Student: How does a binder grip a site where greasy side chains and exposed backbone lie among charged groups? The target is a CheW-like domain-containing protein from Desulfobacterales, possibly just one domain of it, and the binder is an 81-residue minibinder.

Target: MIIDQDDIVQLVGFRIGTKLFGANILNVREILRDPSIDTIDGAPDFVQGISRIRGQVLPIIDLGRMLGVAADSKSGEKIWVLVAQAGKRNVGYVVDSVTPIIRVKTETILPTPDIILHSMRSKYINGVCETDKGLLVMVDLNRILVDDEVNAVDKVVVK

Starting binder: SRRRRYRVRVQILDEEGGSRFRFLIDLIDEGITIYLRVDEEDGEVSLNVILSTEEVDEELEEELEEVIREALREYRRRKRQ

A model of the two together, with the target as the first chain:
């Protein structure tokens, strides 16, 4: 009899302001430390600009704005960027800091409390879990941008 | 002397052009997860740790290279079948 096959989810933990989030590591293609960001005239307000990574253009998205969370980064402070897919391209999501990988048992993941659902855009929140770093809100980075926003980002890159 | 042996779970998450891979490796007994980008050319492996549960030292990197080489040989063998 085989027992104790735990289902483990590996998360990239990150902070925006004082809030701790986690994303399934399978949805994070790359993590960048303080990339150069070039601003783009006429870009949507959730787009901070672009970075060029190994010859490819990477749109840089203000994740705090998308989640409705105040970021703690100030002018001149170093940032982190989580690279994930949005539509047919990669985008980079700005966060204040990244933790080492957080491993959680699937059974410990709870439904998102109503108070969090009402304070954040809920369609990309997968649940919450208690970690040794505090309460973590799980987000699906693949669902942050909706179709209209993906299209707007696409127009920025073409330029 | 003999390097440490680990019980591992290896996941190859994607490949680009047959030579660039993303790996997720679990050291089962240690509860350590390493997420890496791997470039492989003619059996030569170059790895870049993207994120991990704990810092990866030089000895562990050498073990990971062997694990990765074996995993790529198996991956390519299965893909040809």

Tutor: It has to suit both kinds of chemistry. Target V12, I25, L26, I31, V98, P100 and I101 offer nonpolar surface, while Q10, R29, E30, R54 and R103 are polar or charged. Every structure and binding effect here is computed, not measured.

Student: If we swap R to Q at binder position 22, does it hold the target any differently?

Tutor: Yes, it is predicted to lose much of its hold. From the binder's second strand, R22 hydrogen-bonds to the backbone of target V28 and lies against target R29, despite their shared charge. Glutamine may lack the reach, but the variant has no reliable pose to inspect.

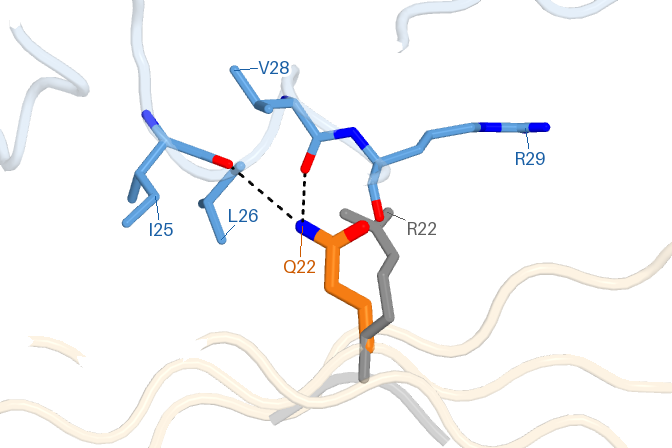
R to Q at position 22 near target I25, L26, V28 and R29, with the old side chain gray, the new one orange and target residues blue. These views use one predicted model apiece and draw its polar contacts as dashes; a bond that most other predictions lack is treated as absent in the text.

Student: Good or bad for binding: Y to M at position 35?

Tutor: Very bad, by prediction. Y35, on the third strand, rests against target I25 and hydrogen-bonds to the target's V28 backbone. Methionine has neither ring nor hydroxyl, which may be why no convincing complex emerges.

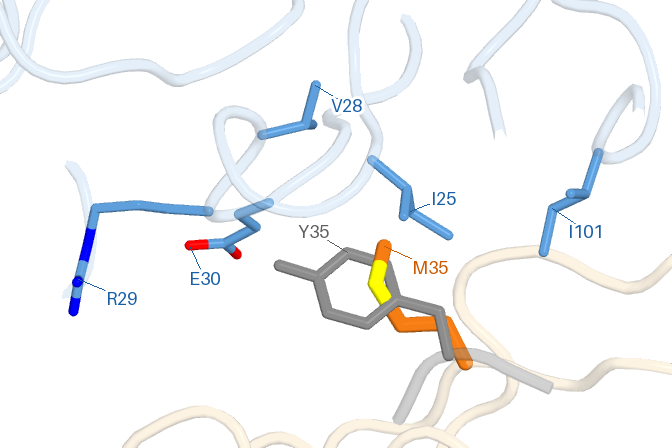
Y to M at position 35, with target I25, V28, R29, E30 and I101.

Student: What does L to N at position 51 do to affinity?

Tutor: Nothing meaningful; predicted affinity holds steady. L51, on the fourth strand, nestles among target V12, I31, V98, P100 and I101. Asparagine gives up V12 and V98 but hydrogen-bonds to the target's T99 backbone, and binder T33 gains a bond to target Q10. The gains may offset the losses. Leucine stays.

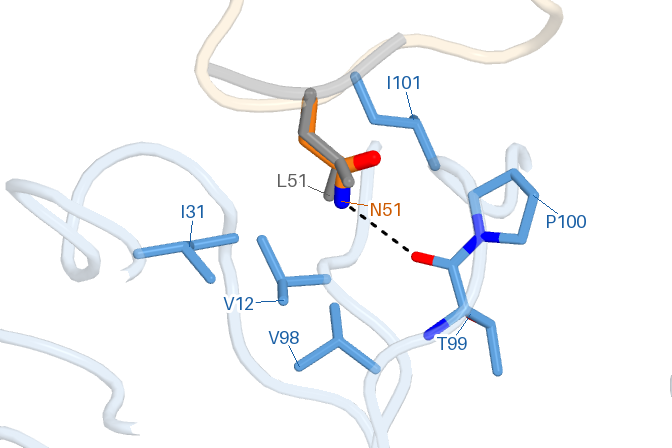
L to N at position 51, with target V12, I31, V98, T99, P100 and I101.

Student: Is binding worse after T to S at position 33?

Tutor: No, it is predicted to be better, making this the best design so far. On the third strand, threonine touches target Q10 and I101 and hydrogen-bonds to target R103. Serine, one methyl smaller, keeps only the hydrogen bond. Losing contacts doesn't explain a gain, though the methyl may be crowding the site.

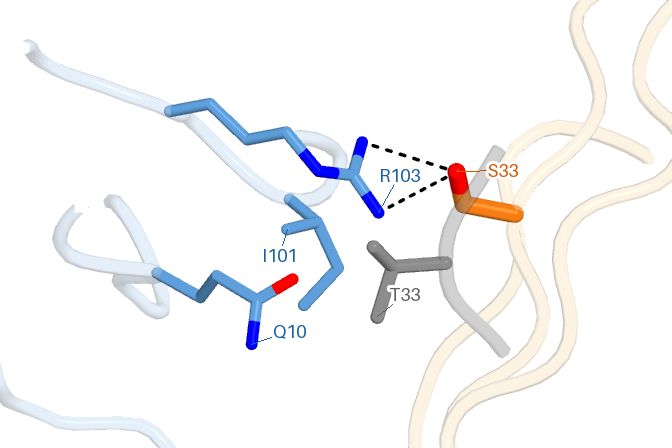
T to S at position 33, with target Q10, I101 and R103.

Student: If that design carried R to F at position 22, would binding get stronger?

Tutor: No, it is expected to weaken sharply, with no trustworthy pose. R22 now touches target L26 and hydrogen-bonds to the backbone of both L26 and V28. Phenylalanine cannot make those bonds. Together with the glutamine result, this suggests a need for both length and hydrogen-bond donors.

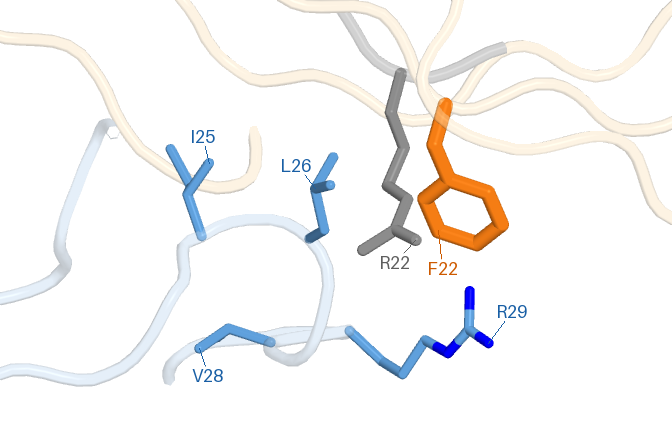
R to F at position 22, with target I25, L26, V28 and R29.

Student: Does Q to R at position 11 leave less affinity than the best design so far?

Tutor: No, more is predicted, so R11 joins S33. Both side chains hydrogen-bond from the first strand to target Q10. Arginine's longer reach and multiple donors might make that bond easier, though the contacts alone show no difference.

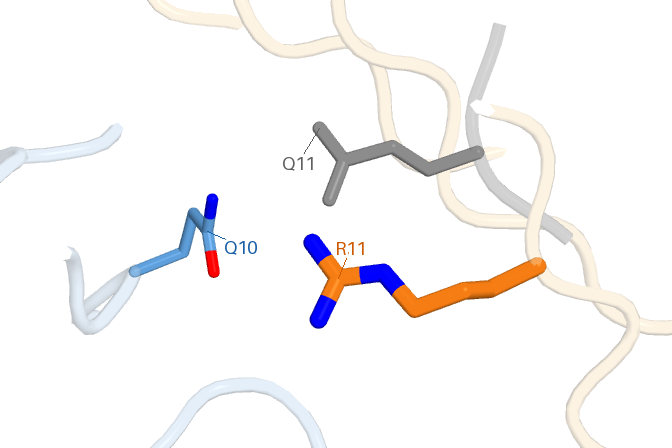
Q to R at position 11, with target Q10.

Student: Does swapping R to K at position 11 change the hold?

Tutor: Yes, the modelled hold loosens, so arginine stays. Lysine loses the bond to target Q10 and only grazes target D6. Positive charge alone seems insufficient, since even neutral glutamine makes the bond that lysine misses.

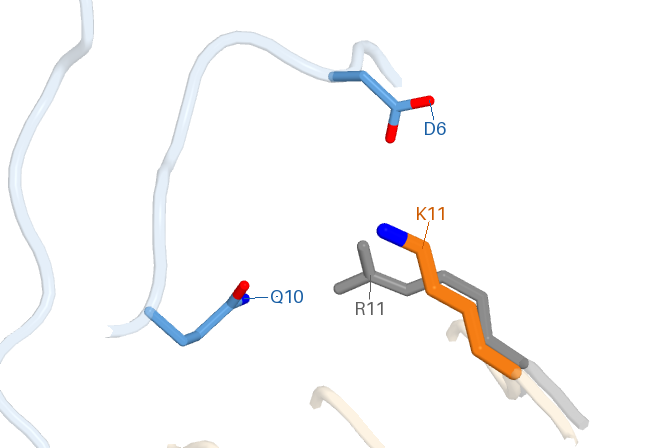
R to K at position 11, with target D6 and Q10.

Student: Is R to A at position 20 good or bad?

Tutor: Very bad in the prediction, which finds no dependable binding mode. R20, on the second strand, sits near target R54, so removing its charge might be expected to relieve repulsion. The contacts don't explain this loss.

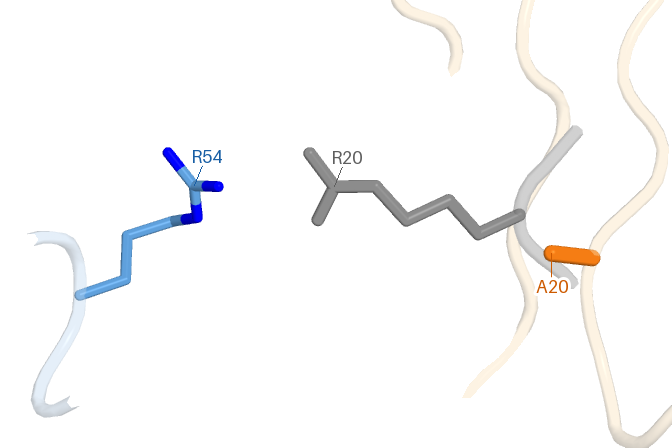
R to A at position 20, laid onto the earlier design's pose, with target R54.

Student: How does L to D at position 51 affect affinity?

Tutor: It lowers predicted affinity greatly. Like asparagine, aspartate keeps target I31, P100 and I101 while losing V12 and V98. However, it has no donor for the target's T99 backbone, and it brings a charge into a greasy patch, where shedding water is probably costly.

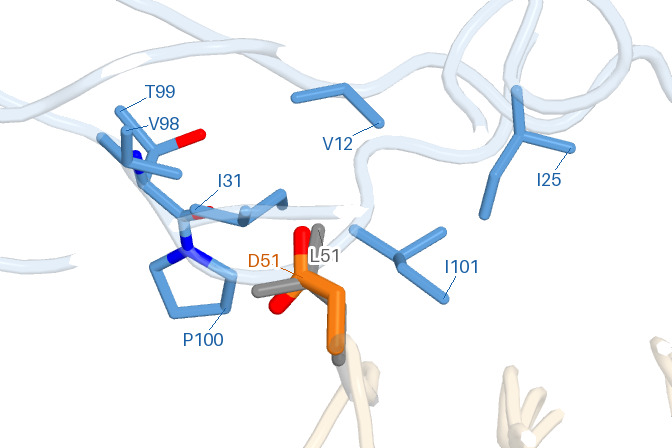
L to D at position 51, with target V12, I25, I31, V98, T99, P100 and I101.

Student: Is I to E at position 50 worse than the best design so far?

Tutor: Yes, it is predicted to bind worse. This fourth-strand isoleucine leans on target I31, which glutamate hardly reaches, and binder L24 also loses contact with target Q10. Binder R22 and Y35 gain bonds to the target's R29 backbone, but apparently those don't repay the lost packing.

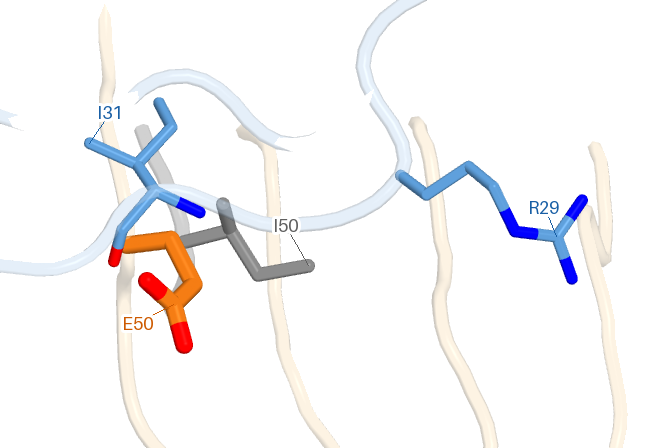
I to E at position 50, with target R29 and I31.

Student: Would L to V at position 13 strengthen binding?

Tutor: Yes, computed binding strengthens, and V13 is carried forward. Both residues touch target L26 from the first strand. With valine, binder Y35 gains a hydrogen bond to the target's I25 backbone, and binder L51 reaches I25 too. Perhaps the shorter, strand-favoring side chain lets the sheet settle closer.

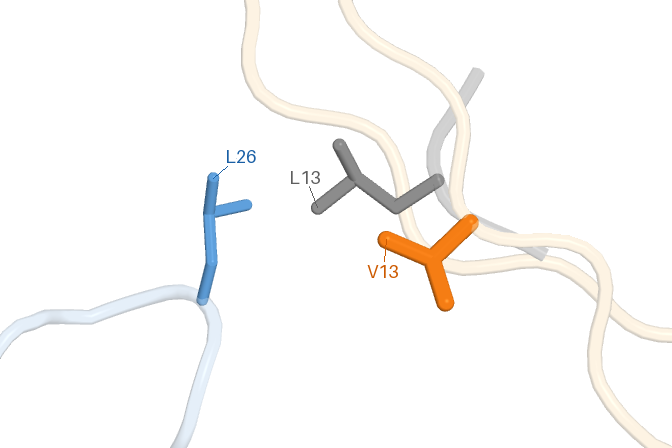
L to V at position 13, with target L26.

Student: Does the variant with G to E at position 31 retain less affinity?

Tutor: Yes, far less is predicted, and its placement is uncertain. Binder G31, on the third strand, hydrogen-bonds through its backbone to target R103. Glutamate could in principle pair with that arginine, but the spot may need glycine's small size or backbone freedom.

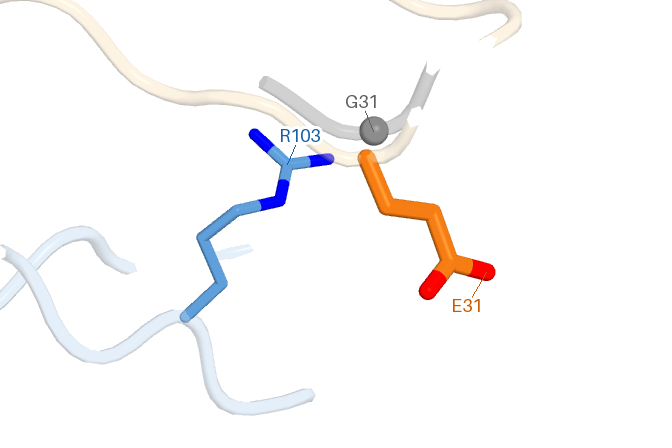
G to E at position 31, laid onto the earlier design's pose, with target R103.

Student: With Y to W at position 35, does the binder hold on differently?

Tutor: Yes, its predicted grip weakens. Tryptophan still rests on target I25 but loses tyrosine's bonds to the backbone of I25 and V28. It fares less badly than methionine did, suggesting that the ring helps and the hydroxyl adds more.

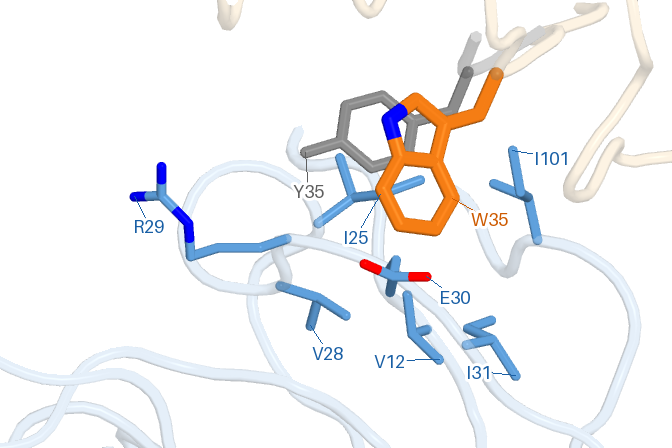
Y to W at position 35, with target V12, I25, V28, R29, E30, I31 and I101.

Student: Good or bad, now that V13 is present: L to N at position 51?

Tutor: Neither, according to the prediction, so leucine remains. Asparagine gives up target V12, I25 and V98 and again bonds to the target's T99 backbone, which seems to compensate.

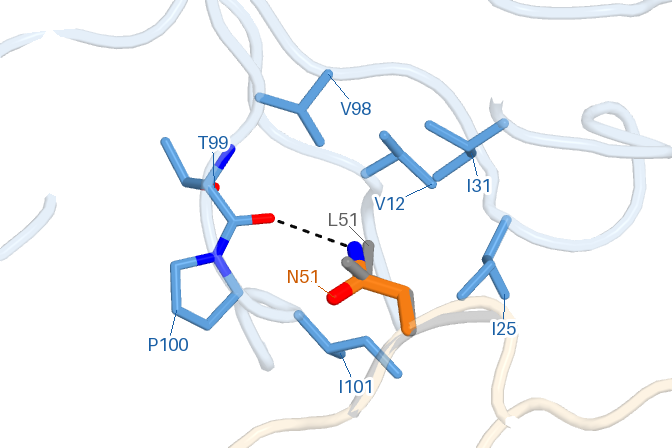
L to N at position 51, with target V12, I25, I31, V98, T99, P100 and I101.

Student: What happens to affinity with N to E at position 48?

Tutor: Computed affinity stays about the same, and the mutation isn't kept. Neither side chain on this fourth-strand site makes lasting contact with the target. Binder S33 loses a bond it has by now formed with target Q10, at no evident cost.

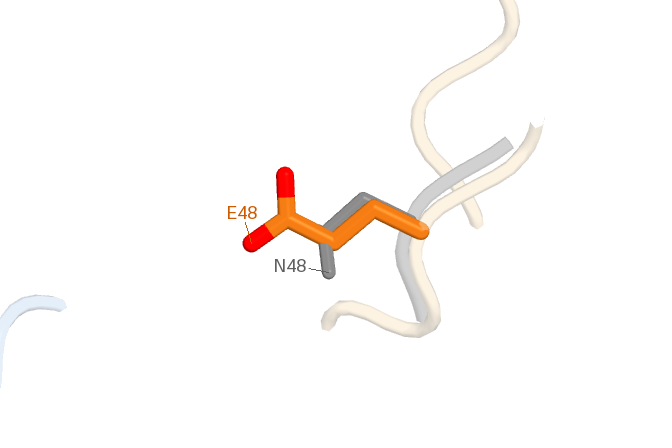
N to E at position 48, with no target residue close enough to draw.

Student: Is the binder worse after T to L at position 53?

Tutor: Yes, it is predicted to be far worse, with no credible pose. T53, in the loop after the fourth strand, touches target I101 and R103. Bulkier leucine may disturb the neighboring backbone hydrogen bond between binder S52 and target I101.

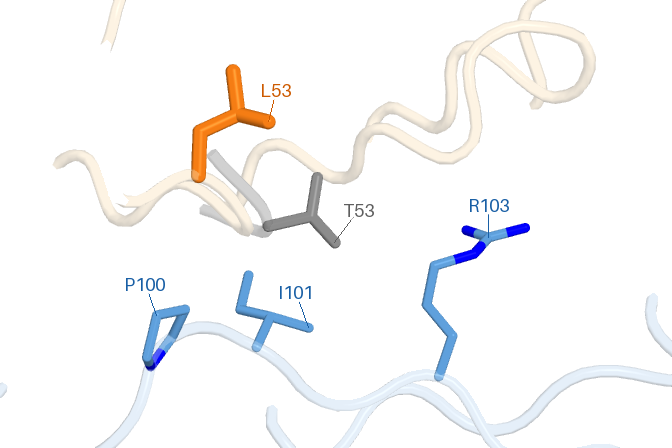
T to L at position 53, with target P100, I101 and R103.

Student: Which design is best overall?

Tutor: The one with T to S at position 33, Q to R at position 11 and L to V at position 13. It is predicted to bind far better than the start, with a confidently modelled interface.

Final binder: SRRRRYRVRVRIVDEEGGSRFRFLIDLIDEGISIYLRVDEEDGEVSLNVILSTEEVDEELEEELEEVIREALREYRRRKRQ

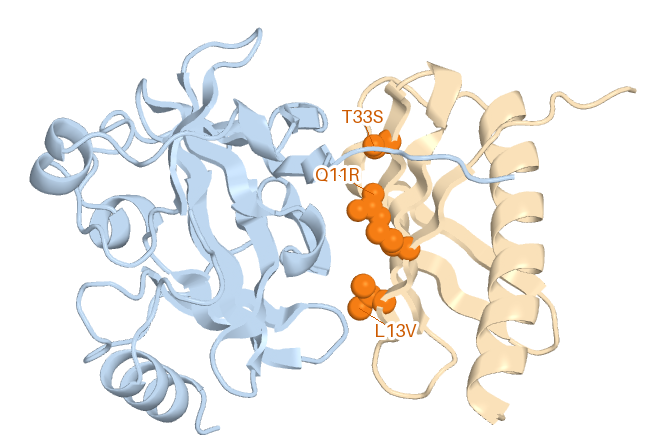
The final complex, with the target pale blue, the binder pale orange and side chains that differ from the start as orange spheres.

Student: So what does this target want?

Tutor: The predictions favor a sheet that bonds to the target's backbone, through binder Y35 and S52, and covers its nonpolar patch with binder V13, I50 and L51. Neutral asparagine is tolerated at 51. Near target Q10 and R103, they favor arginine at binder position 11, glycine at 31, serine at 33 and threonine at 53.

They also favor keeping binder R20 and R22 despite nearby positive charges, although R20's role is unexplained and R22's backbone bonds are absent from the final model. They disfavor acids at 50 and 51, added bulk at 31 and 53, lysine at 11, and losing tyrosine at 35.